Substitutions in a minibinder against a Bacteroidota lipase

The target is a lipase from Bacteroidota, possibly a single domain of it.

Target sequence: MVDVAPAPAAIQDVRCALIYLLKNANEFNIDTNKIVIMGGSSGGHLALMGGLLATEKHFDNNCEYEGEIKVAAIINKYGVSDLVPLKNWSSAKKWLGNYYLDVSFVKSVSPIYWVNKNSPPVFIIHGDEDPIVPYAQSIELYQKLVSFGVKTEFVTIPKGKHGKFSANENAMLSNKMWNFLNSLEL

Starting binder sequence: MKVKFYTREEFEKAIEEAIKESEDDWYVYEYFKLGDNWISVIFDPKEDFLKEAKKALEKIKEIKS

All structures and outcomes described here come from model predictions, and none has been measured in an experiment.

Mutant 1. The E30D/F32Y variant should bind the target far less tightly than the incumbent, the best design so far, which here is the starting binder. Both positions lie in the binder's second strand, where E30 rests against target I37 and F32 sits among target L21, I30 and I35. The mutant cannot be placed on the target with confidence. A hydroxyl pushed into that hydrophobic cluster could be costly, as could a shorter acid beside I37, but the two effects cannot be separated.

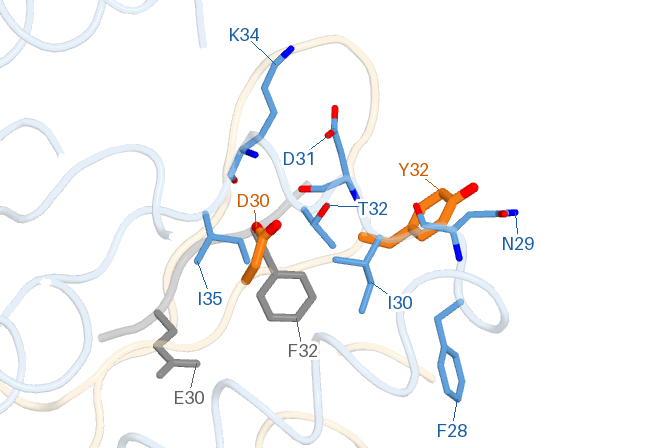
F32Y and E30D laid onto the earlier design's pose, with old side chains in gray, new ones in orange, and target residues including I30 and I35 in blue. Here and below, any dashes link polar atoms that lie close in one sampled model; some don't hold up in repeat predictions, and the text doesn't count them.

Mutant 2. According to the prediction, the F49L variant binds the target about as well as the incumbent. In the binder's second helix, leucine covers target D13 and V14 just as phenylalanine does, and binder A53 picks up target L21. An aromatic ring seems unnecessary here. The incumbent stays.

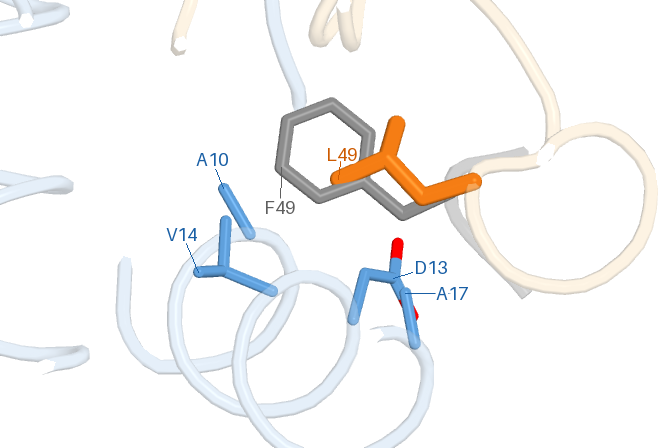
F49L beside target A10, D13, V14 and A17.

Mutant 3. Seemingly, the W26Y/F32Q variant's predicted affinity is far lower than the incumbent's. The binder's loop residue W26 lies against target V4, S42, L46 and W95, and the mutant has no reliable bound structure. Like mutant 1, it puts a polar group into the hydrophobic cluster around binder position 32. That makes F32Q a suspect, though W26Y may contribute.

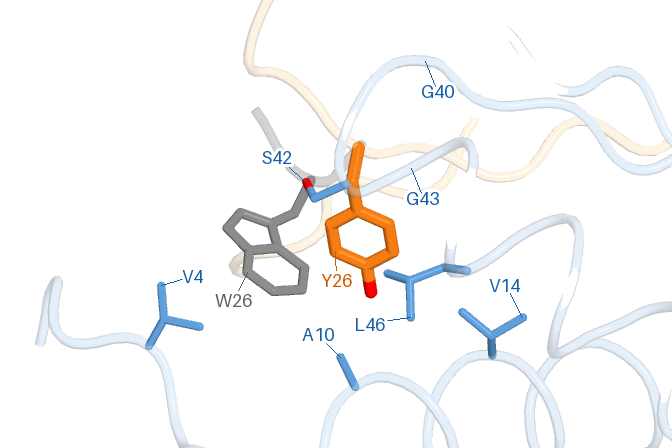
W26Y near target V4, S42, G43 and L46.

Mutant 4. Relative to the incumbent, W26K/I60L is predicted to make a far better binder. K26 only grazes target G40, S42 and G43, giving up the tryptophan's broad packing, while L60 in the second helix keeps the contact with target F28. Binder D25 trades its backbone hydrogen bond to target G43 for a salt bridge with K77, a hydrogen bond to Y78 and packing against G40. Removing the bulky ring may let the loop settle into these polar interactions, although neither substitution is tested alone. This mutant becomes the incumbent.

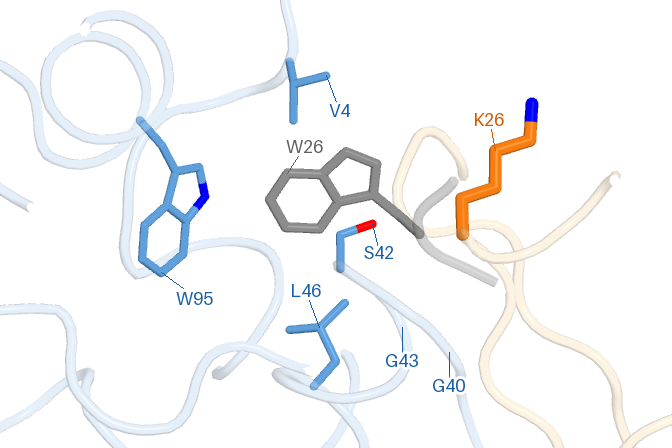
W26K with target V4, G40, S42, G43, L46 and W95.

Mutant 5. The R8W variant should bind much less tightly than the incumbent. R8, in the binder's first helix, donates a hydrogen bond to the backbone of target L186. Tryptophan replaces this with packing against target W178 and L186, while binder I15 loses target M38 and W178, and binder E16 loses its hydrogen bond to W178. The added hydrophobic surface apparently cannot pay for the lost polar anchor and the disturbed helix contacts.

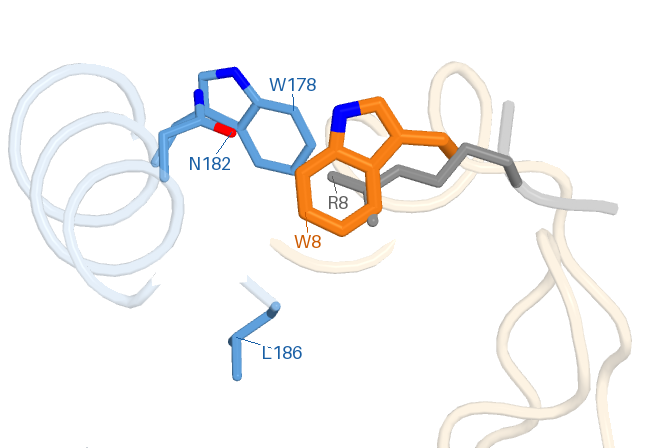
R8W beside target W178, N182 and L186.

Mutant 6. The prediction has the I15V/E16P variant binding far worse than the incumbent. In the first helix, I15 fits against target M38, M177 and W178, and E16 both touches and hydrogen-bonds to W178. No dependable binding mode emerges for the mutant. Proline lacks the amide hydrogen a helix needs and may distort this one, while valine has less reach than isoleucine. Either could be responsible.

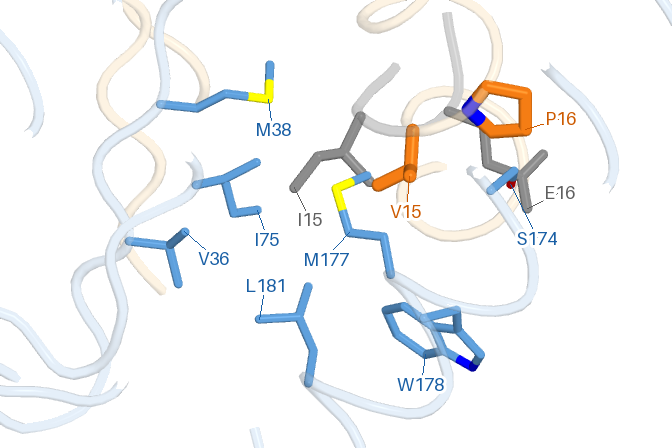
I15V and E16P facing target M38, S174, M177 and W178.

Mutant 7. The Y31L/L34Y variant's computed affinity appears far lower than the incumbent's. In the binder's second strand, Y31 pairs its backbone with target V36 and lays its ring over V36 and M38, while L34 contacts target N29 and I30. The mutant's position on the target is uncertain. Losing a ring at one site or adding one at the other may upset the strand pairing.

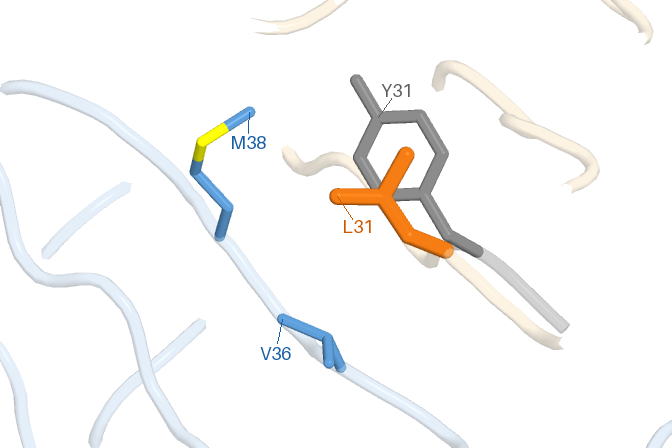
Y31L next to target V36 and M38.

Mutant 8. Relative to the incumbent, V28I/L50K gives a roughly equivalent binder in the model. In the second strand, I28 keeps valine's contacts with target I37 and L46 but not G43. In the second helix, K50 makes no lasting contact where leucine touches target Y20. Nearby packing reshuffles, with binder V41 gaining target L21 and binder A53 losing it. Gains and losses may cancel, and neither substitution is kept.

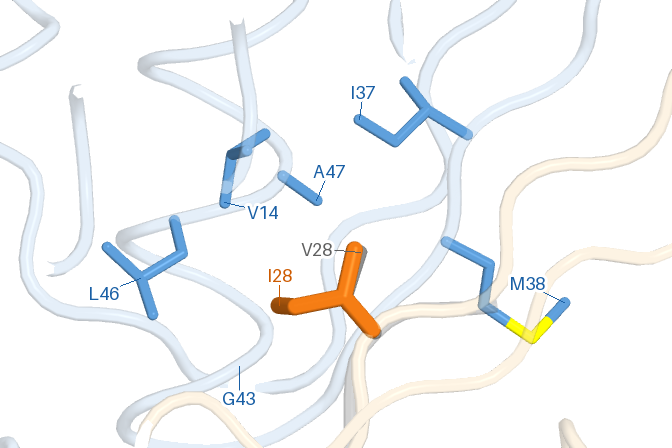
V28I among target I37, M38, G43 and L46.

Mutant 9. The R8D/K61E variant is expected to bind far less tightly than the incumbent. Binder D8 hardly reaches target W178 and loses arginine's hydrogen bond to the L186 backbone, and binder E16 lets go of W178. E61, in the second helix, still lies against target F28 as lysine does. Together with mutant 5, this suggests that position 8 needs a long hydrogen-bond donor, though the charge reversal at 61 may also matter.

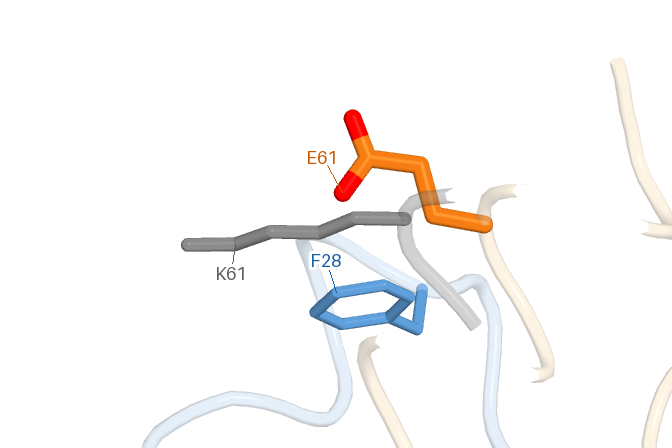
K61E beside target F28.

Mutant 10. According to the prediction, the K33R variant binds far worse than the incumbent. This second-strand position keeps its backbone hydrogen bond with target D31 and its packing against target K34, but the arginine's positive charge lies close to that lysine. Repulsion is a plausible contributor, though the original side chain is also positive and the contacts hardly account for so large a drop.

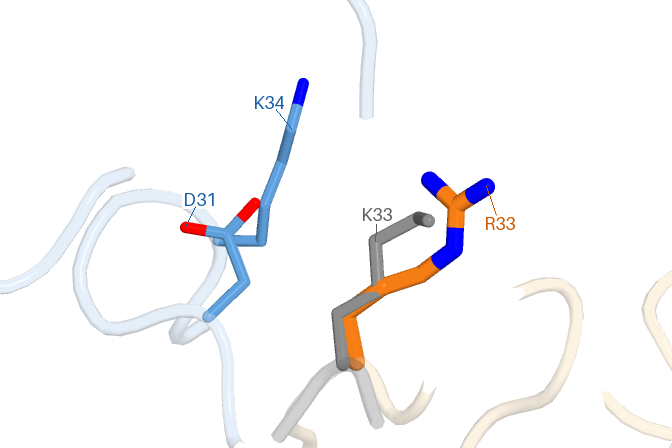
K33R with target D31 and K34.

Mutant 11. The modelled affinity of the I15F/F49H variant is lower than the incumbent's. Binder F15 retains target M38, M177 and W178 and extends to V36, I75 and L181. Binder H49 keeps target D13 but loses V14. The ring at 15 may crowd its site, or the more polar histidine may suit V14 poorly. Either way, broader contact at 15 does not secure a predicted gain.

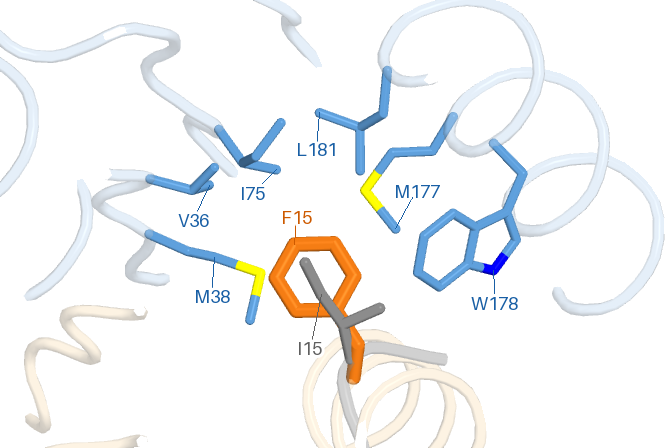
I15F among target V36, M38, I75, M177, W178 and L181.

Mutant 12. Relative to the incumbent, I19A is predicted to make a far poorer binder. Alanine preserves this first-helix position's backbone hydrogen bond to target K77 but loses isoleucine's packing against target I125 and M177. Binder I15 also loses target M38, and binder E16 loses W178. The large hydrophobic side chain probably fills a space that helps seat the whole helix.

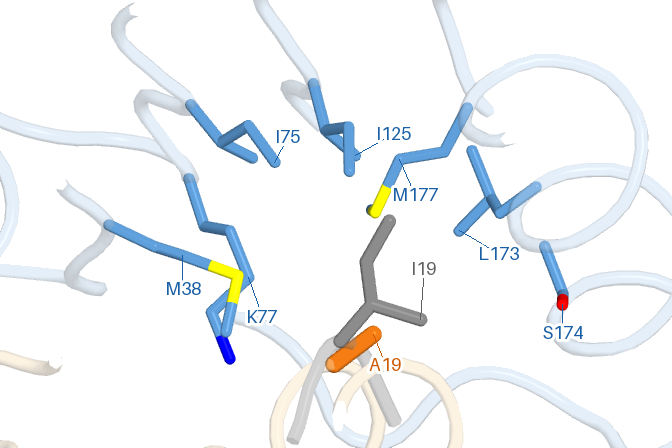
I19A near target K77, I125 and M177.

Mutant 13. The L34I variant should bind more tightly than the incumbent. Binder I34 touches target N29 and I30, as leucine does, and elsewhere binder F11 gains target W178 and binder F49 gains target A17. The local contacts do not explain the improvement, but β-branched residues favor strands, so isoleucine may steady this one. The mutant takes over as incumbent.

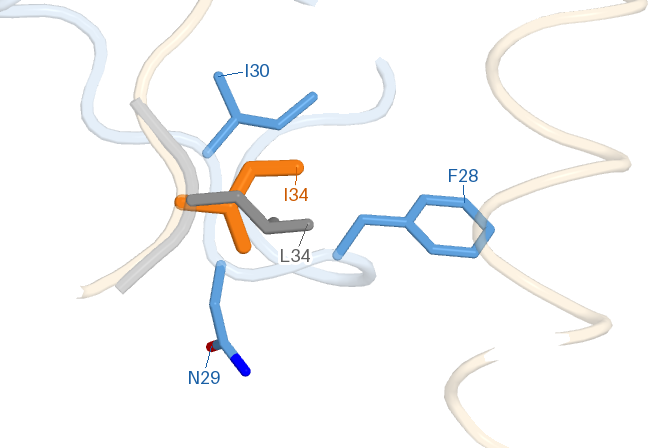
L34I beside target F28, N29 and I30.

Mutant 14. The prediction is that the V28I variant binds worse than the incumbent. Isoleucine meets the same target residues as valine, I37, G43 and L46, so the contacts offer no clear cause. The extra carbon may be a tight fit. If so, L50K or the different background masks that cost in mutant 8.

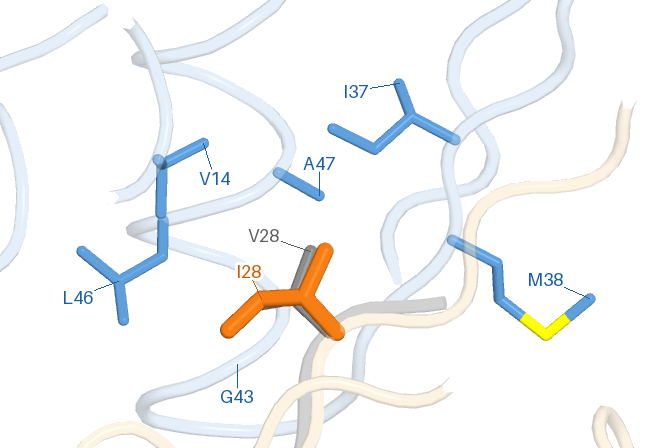
V28I with target I37, G43, L46 and A47.

Mutant 15. The E12R/E16Q variant's predicted affinity is higher than the incumbent's. In the first helix, R12 lies against target W178 as glutamate does. Q16 still touches W178 but moves its hydrogen bond to the backbone of target S174. Binder R8 adds a hydrogen bond to target N182, and binder I19 shifts from target I125 to K77 and F123. Arginine can interact favorably with an aromatic ring, and glutamine can donate to a backbone carbonyl where glutamate cannot, so either may help. Both are carried into the new incumbent.

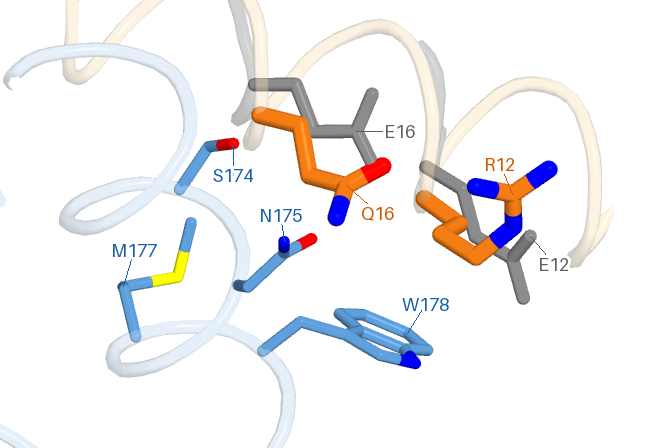
E16Q and E12R facing target S174, N175, M177 and W178.

Mutant 16. Relative to the incumbent, K20L/F49L yields a far poorer binder in the model. Binder L20, in the first helix, still touches target N170, and binder L49 still covers target D13 and V14. However, binder D25 loses target S41 and a backbone hydrogen bond to G43, which it has regained in the incumbent, and binder F32 loses target L18. F49L is about neutral in mutant 2, so suspicion falls on leucine beside the polar N170, though the background differs. The incumbent stays.

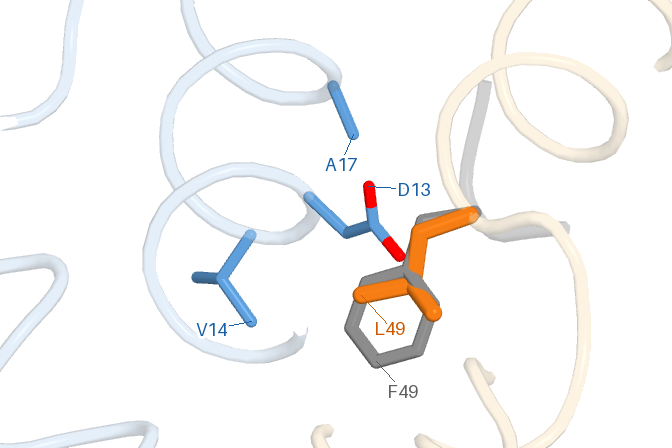
F49L near target D13, V14 and A17.

The best design overall is mutant 15, which carries E12R/E16Q/W26K/L34I/I60L. It has a confidently modelled interface and is predicted to bind far better than the starting binder.

Final binder sequence: MKVKFYTREEFRKAIQEAIKESEDDKYVYEYFKIGDNWISVIFDPKEDFLKEAKKALEKLKEIKS

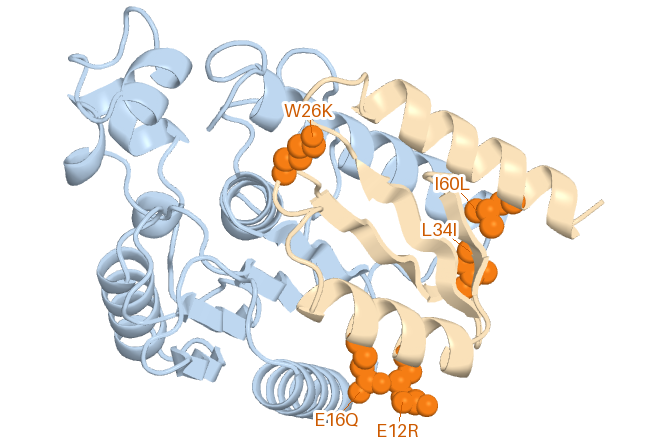
The whole final complex, with the target in pale blue, the binder in pale orange and the side chains that differ from the start as orange spheres.

The predictions favor a binder whose second strand pairs with the target's backbone through Y29, Y31 and K33, with a helix on each side. Along that strand they favor valine at 28, phenylalanine at 32 against target L21, I30 and I35, lysine over arginine at 33, and isoleucine at 34. In the first helix, they favor isoleucines at 15 and 19 against target M38 and M177, and arginine at 8 reaching the target's L186 backbone. R12 and Q16 are favored as a pair along target W178.

In the loop, the preferred arrangement has binder D25 engaging target K77 and Y78, with lysine at 26, a choice tested only alongside I60L. The second helix covers target V14, A17, Y20, L21 and F28, and can take phenylalanine or leucine at 49, at least in the starting background. The predictions clearly disfavor tryptophan at 8, alanine at 19 and arginine at 33. Less certainly, because these come paired with other substitutions, they disfavor aspartate at 8, proline at 16, leucine at 20 and polar groups at 32.